# Substitutions in a minibinder against an actinomycete metal-binding domain protein

An arginine in a proline-rich loop was the landmark of this binding site, next to a helical surface lined with leucine, valine and threonine. The target was a mycothiol-dependent maleylpyruvate isomerase metal-binding domain-containing protein from Actinomycetes, and the binder was a 63-residue minibinder. All structures and effects were computed, and none was confirmed by experiment.

Target sequence: MDLFSHAWSALRATVAALADEDFSQPSGCASWLVRDLAYHLIIDAQDVLITLATPADGTPTADATTYWHVTNGPPAAEDPLSALTVRLAAAYEDMALLKFHLDDVGAAAARAAKLADPTARVTTQGQVLTVEDYLTAYVLEWTLHHLDLTAHLPTAPAPPPRPCPIPVRHWNGSRARRSPRPSRTRMCCWPGRGVRPRRRRRRPNSLPLR

Starting binder: MKEKDFENITDEDLEKLAEKAEKHPNPARGAMFAHFFEFVKETKDKKHRVFYLKKFKEKTGEI

The predicted pose of the binder on its target:
Amino acid sequence: MDLFSHAWSALRATVAALADEDFSQPSGCASWLVRDLAYHLIIDAQDVLITLATPADGTPTADATTYWHVTNGPPAAEDPLSALTVRLAAAYEDMALLKFHLDDVGAAAARAAKLADPTARVTTQGQVLTVEDYLTAYVLEWTLHHLDLTAHLPTAPAPPPRPCPIPVRHWNGSRARRSPRPSRTRMCCWPGRGVRPRRRRRRPNSLPLR
Amino acid sequence: MKEKDFENITDEDLEKLAEKAEKHPNPARGAMFAHFFEFVKETKDKKHRVFYLKKFKEKTGEI
């Protein structure tokens, strides 16, 4: 599994596993509740879909790190888009609906990223990037927002363990999430970079209906 | 860690940071930190590694 898919799946699985009361807690993003950040992730997934559908010609003008310099920075607390996010997120009175929308659009973004030609060029925010660099820029976004999502949730589910090239074996099966200890995965068995076993994707909790 | 330390960070250093993160008192955060250091290890461009480590330090203060 590539880095974009891995980070995005982990973040989506964490949101799906939150209890309803978690959504009313502060996030690590100033002025945003966990609910507001989860709604923002829907917007991020939509941006991925839009950008991947927006081909460009010409020499790339940004890469995976310079893209974030151009779009620059977390918003200030008084940013109008930040305030709009809060108002729109508040319209989700049922967190099951918020979870369903994120899962629906998030799965579409994940499929689009897998199908895209990594060498193709796309345009977003006035920049041209390769698909590979654009998706790599989102690995950072997903990782930082995963930290923000859980910043004040001490009981939040741990994401799946990181890939591990050569684990030391141990007997107690502590990869299970049933114990209070944050167990090492029994077999963090991915060989590391560039090689991905056919690991089944973690399923979200049961949703009422597709 | 200092900015110049990020420029010279090795895959072994990143693995040690990930192992330390797995022992974090908050299990969810520890696992996420370990994922982050794995992401940095998989990043081949050294300028990108430095950028990501600076962002992580700025966000978390953990390194």

At the start, binder E15, E22 and E38 formed salt bridges with that arginine, target R162. Binder helix 3 lay across the loop and the neighboring helices, while helix 4 reached target T65, L140 and D148. Each design was made from, and compared with, the best one so far, called the template.

## 1. A34->K + H35->A

Predicted binding for A34->K + H35->A showed a loss relative to the template. In helix 3, binder A34 had rested against target R162, and binder H35 had hydrogen-bonded to target H6 and the loop backbone. The variant could not be placed reliably, so its contacts were unknown. A positive charge beside the arginine, the missing histidine ring, or both may have been responsible.

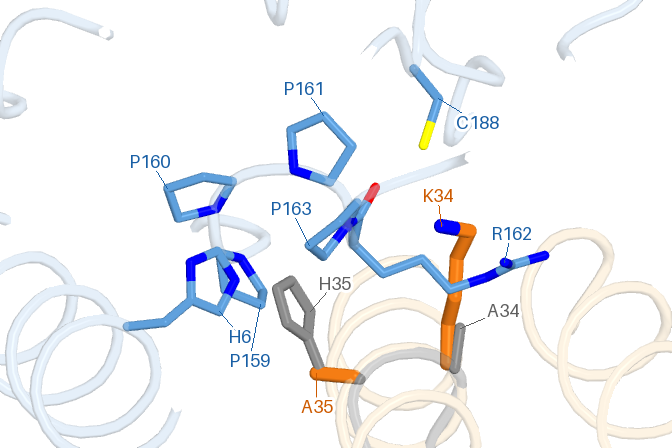
A34->K + H35->A laid onto the template's pose near target H6 and R162, with old side chains gray, new ones orange and target residues blue. Here and below, any dashes link polar atoms that lie close in one sampled model; the description keeps to bonds found in a majority of the models.

## 2. M32->I

M32->I, within the binder's helix 3, was predicted to favor binding strongly. Isoleucine met the same target residues as methionine, H146, L147 and P159, although the pose shifted. A branched, less flexible side chain may have fitted this largely nonpolar patch more snugly, but the contacts alone did not explain the size of the gain. This design became the template.

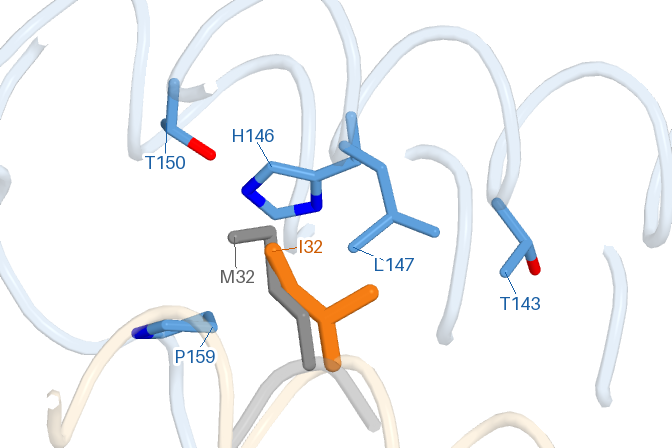
M32->I beside target H146, L147 and P159.

## 3. H48->G + Y52->F

Variant H48->G + Y52->F was modelled as a compromised binder. In helix 4, binder H48 had hydrogen-bonded to target D63 and leaned on target T65, whereas glycine only grazed T65. Binder F52 kept the tyrosine's contacts with target T65 and L140, but the pose moved and binder F51 left L140. The lost hydrogen bond and glycine's tendency to loosen helices were plausible causes, though neither substitution was tested alone.

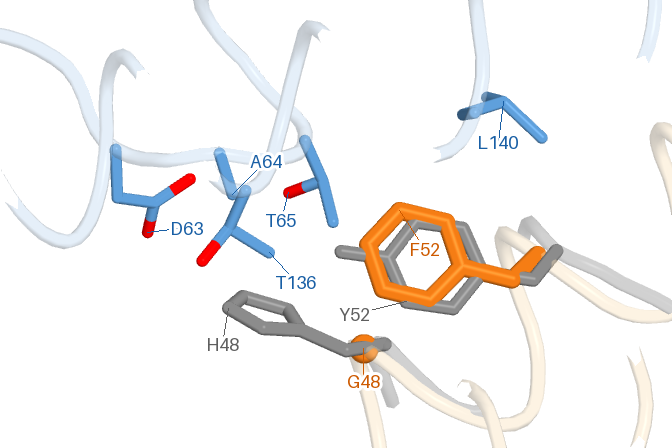
H48->G + Y52->F with target D63, T65 and L140.

## 4. F33->L + H35->F

In terms of predicted binding, F33->L + H35->F was an improvement over the template. Binder position 35 gave up its hydrogen bonds to target H6 and the loop backbone, and the new ring settled among target L3, H6, A7, V139 and P163. Binder L33 only brushed target L147, where F33 had packed, and in the shifted pose binder R29 hydrogen-bonded to that leucine's backbone.

Filling a mostly hydrophobic pocket may have outweighed the lost polar bonds, though the gain belonged to the pair. Both substitutions were carried forward.

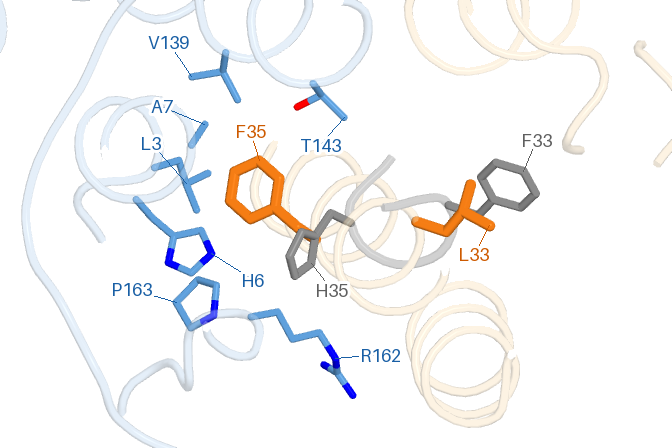
F33->L + H35->F with target L3, H6, A7, V139 and P163.

## 5. I32->F

The prediction for I32->F was severely impaired binding. Binder I32 had sat against target H146 and L147, and with phenylalanine there no dependable pose emerged. The ring was probably too bulky for a spot that accommodated aliphatic chains, but there were no new contacts to check this against.

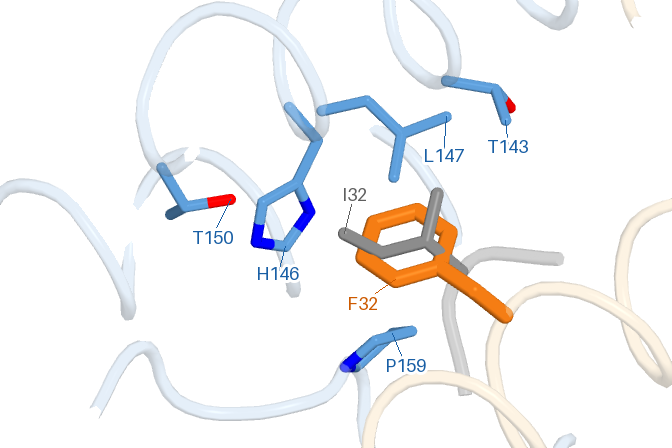
I32->F near target H146, L147 and P159.

## 6. H48->L

Binding was computed for H48->L, and the result was a loss relative to the template. Leucine still touched target T65 but lacked the histidine's hydrogen bond and packing with target D63. Binder Y52 also lost T65, while binder F51 gained target W68. This single substitution suggested that the aspartate was better served by a polar partner than by a hydrocarbon.

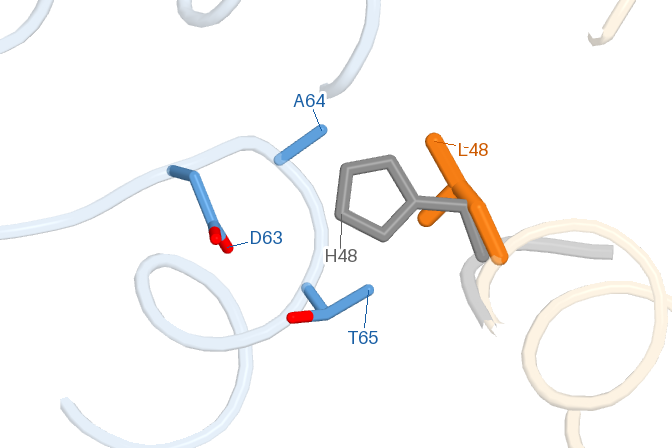
H48->L beside target D63, A64 and T65.

## 7. F35->V

F35->V in helix 3 was predicted to disfavor binding strongly. Valine touched target H6 and R162 but no longer reached target L3, A7, V139 or P163. Binder F39 and K55 also came away from target L140. On this template, the short side chain appeared to leave the pocket underfilled and to loosen packing elsewhere.

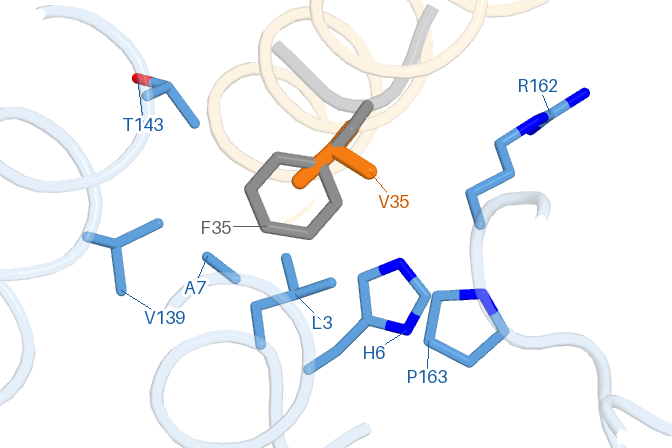
F35->V among target L3, H6, V139, R162 and P163.

## 8. F35->K + F56->Y

Variant F35->K + F56->Y behaved in the prediction as a badly compromised binder. Of the pocket residues, lysine retained only target H6. In helix 4, binder F56 had covered target T143, L144 and L147, whereas tyrosine found no consistent partner. The pose changed, and binder E38 lost its salt bridge to target R162. Both substitutions gave up nonpolar packing, and this design could not separate their costs.

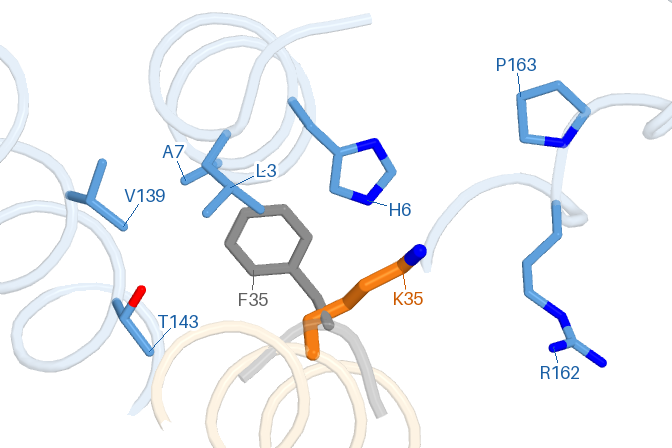
F35->K with target L3, H6, V139 and R162.

## 9. F35->K

For predicted binding, F35->K alone was a large step backward from the template. Lysine left the phenylalanine's pocket and scarcely met target H6. As the pose shifted, binder A28 lost target A156 and binder F39 lost target L140. The lysine was therefore enough for a large loss without F56->Y, probably because a positive charge suited neither the nonpolar pocket nor the nearby target R162.

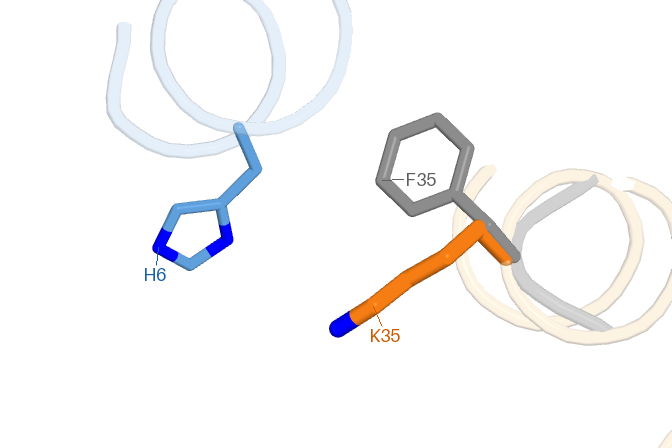
F35->K beside target H6, with the old binder laid onto the new pose.

## 10. R29->Y

The model returned essentially unaltered binding for R29->Y. In helix 3, tyrosine kept the arginine's packing against target L147, lost the hydrogen bond to its backbone, and added target A151. In the adjusted pose, binder N26 hydrogen-bonded to the backbone of target T150, while binder F56 left target L144. Gains and losses seemed to cancel, and the template kept R29.

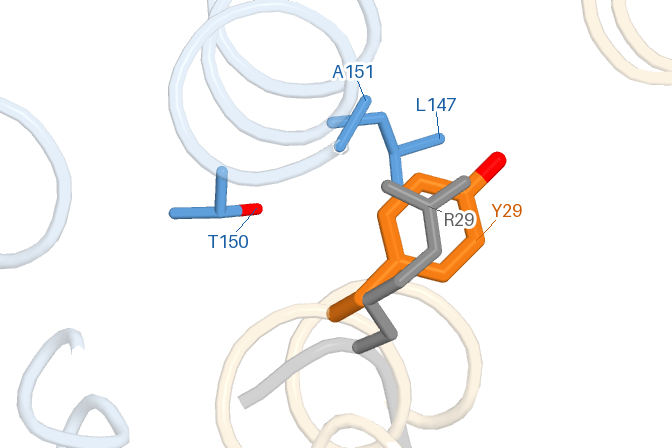
R29->Y next to target L147, T150 and A151.

## 11. L33->E

Predicted binding for L33->E showed a gain over the template. Like leucine, glutamate made only glancing contact with target L147. The pose shifted, bringing binder F51 onto target W68, while binder R29 lost its hydrogen bond to target L147 and binder F56 lost target L144. A charged residue may have suited this marginal position in helix 3, but no direct contact explained the gain. This design became the template.

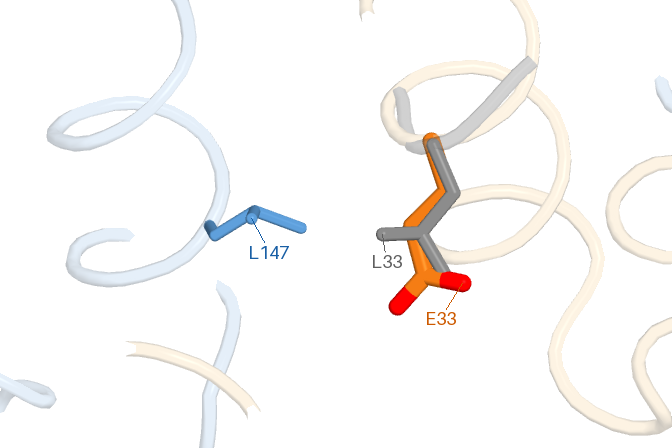
L33->E near target L147.

## 12. I32->L + Y52->G

I32->L + Y52->G was expected to disfavor binding. Leucine preserved the isoleucine's contacts with target H146, L147 and P159. Glycine gave up the tyrosine's packing against target T65 and L140, leaving only faint contact with L140 and L144. The binder moved, and its helix 2 residues E15, A18 and E22 parted from target R162. Removing a ring from helix 4 may have unsettled the pose, although leucine's different shape could also have contributed.

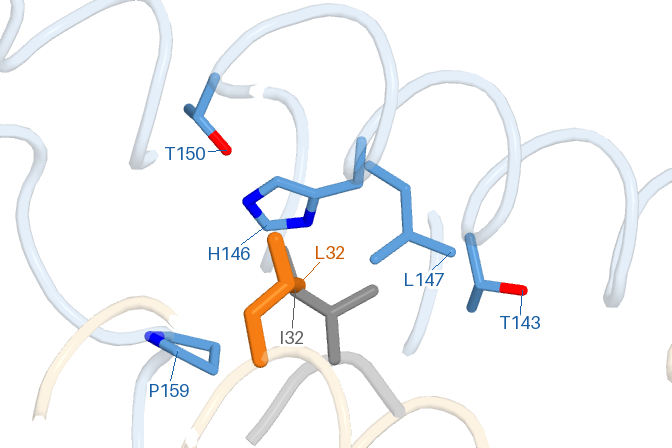
I32->L beside target H146, L147 and P159.

## 13. F36->L

Variant F36->L was modelled as a binder roughly equivalent to the template. Despite a shift in pose, leucine lay against target T143 as phenylalanine had. This helix 3 contact apparently did not require an aromatic ring. The template kept F36.

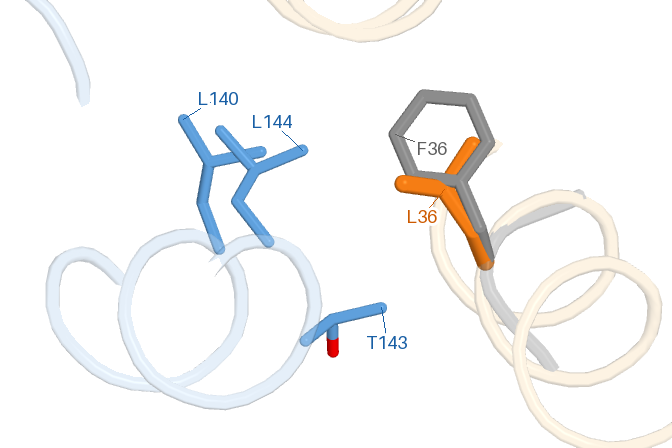
F36->L with target L140, T143 and L144.

## 14. F35->E + H48->I

In terms of computed binding, F35->E + H48->I fell far behind the template. Glutamate hydrogen-bonded to target H6 and touched target R162 but gave up the ring's hydrophobic contacts. Isoleucine met target A64 and T65 without the histidine's hydrogen bonds to target D63 and T65.

In the new pose, salt bridges joined binder E42 to target R162 and binder K47 to target D63, while binder E15, A18 and E22 lost the arginine. The new charge pairs evidently did not make up for what the two substitutions removed.

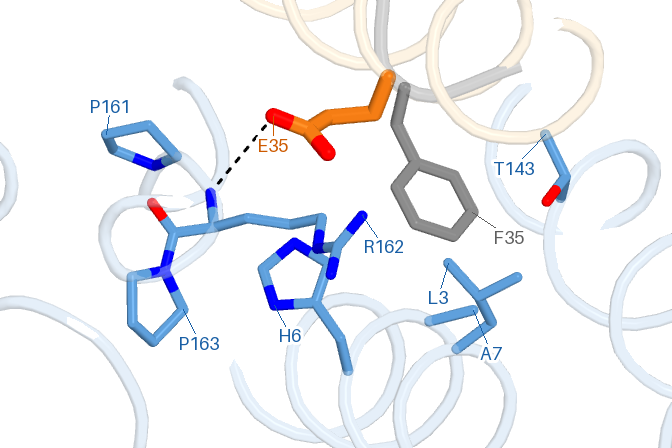
F35->E among target L3, H6, A7, R162 and P163.

## 15. F35->L + H48->L

The prediction for F35->L + H48->L was greatly impaired binding. Binder L35 lay against target R162 instead of filling the pocket. Binder L48 touched target A64 and T65 but could not replace the histidine's hydrogen bonds, and binder Y52 lost T65 as the pose moved. H48->L had already been unfavorable on an earlier template, so the loss could not be assigned to position 35 alone.

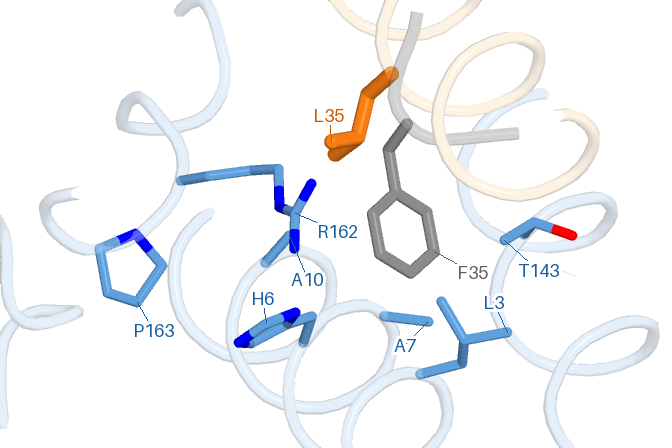
F35->L with target L3, H6, A7, R162 and P163.

## 16. F35->V

Binding was computed for F35->V on the template carrying E33, and the result was approximate parity. As in design 7, valine exchanged the ring's pocket contacts for target H6 and R162. This time, however, binder F39 and K55 kept target L140, and a shift in pose brought binder I32 onto target T143. That packing may have offset the smaller side chain, though the contacts did not fully explain the contrast with the earlier large loss. The template kept F35.

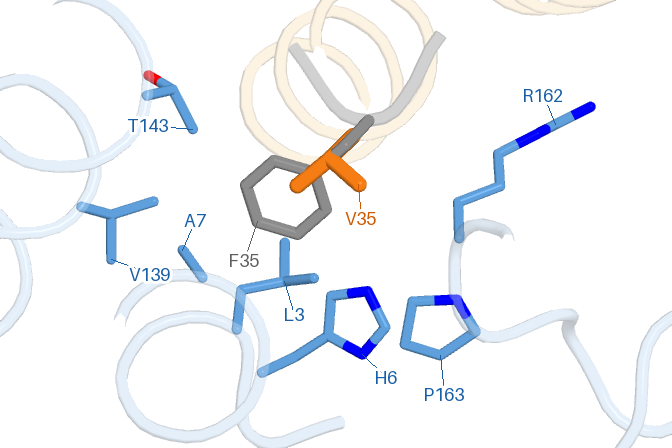
F35->V beside target H6, V139, T143 and R162.

## The final design

Design 11 was the best overall and was predicted to bind far better than the start, from which it differed by M32->I + F33->E + H35->F.

Final binder: MKEKDFENITDEDLEKLAEKAEKHPNPARGAIEAFFFEFVKETKDKKHRVFYLKKFKEKTGEI

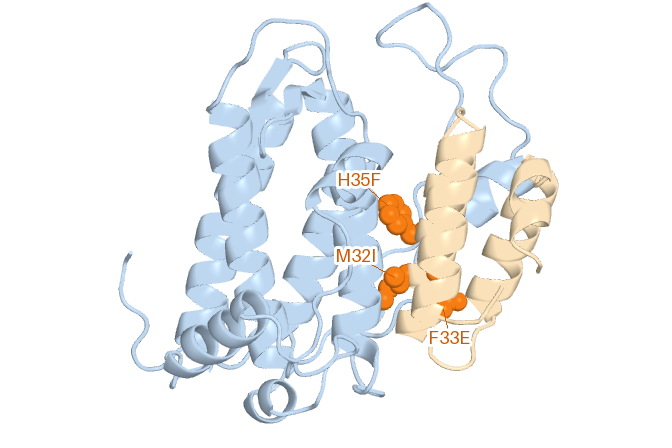
The final complex, with the target pale blue, the binder pale orange, and the side chains from M32->I + F33->E + H35->F as orange spheres.

## What the predictions favored

The predictions favored hydrophobic side chains of suitable shape at the center of binder helix 3. At binder position 32, facing target H146, L147 and P159, isoleucine did far better than methionine or phenylalanine. At binder position 35, phenylalanine was the most dependable choice for the pocket of target L3, H6, A7, V139 and P163. Valine matched it on one template and fell far short on another. Binder position 36 accepted leucine, position 29 accepted tyrosine, and the marginal position 33 did better with glutamate than with leucine.

Around this core, the favored design kept binder H48 hydrogen-bonded to target D63 and T65, and the rings of binder F39, F51 and Y52 around target L140. It also paired binder E15, E22 and E38 with target R162, and binder K59 with target D148, although these charged residues were never substituted.

The predictions argued against a bulky ring at binder position 32, lysine at 35 and a nonpolar replacement for the histidine at 48. Lysine at 34, alanine, glutamate or leucine at 35, and glycine in helix 4 also appeared in poorer designs, but only alongside other substitutions.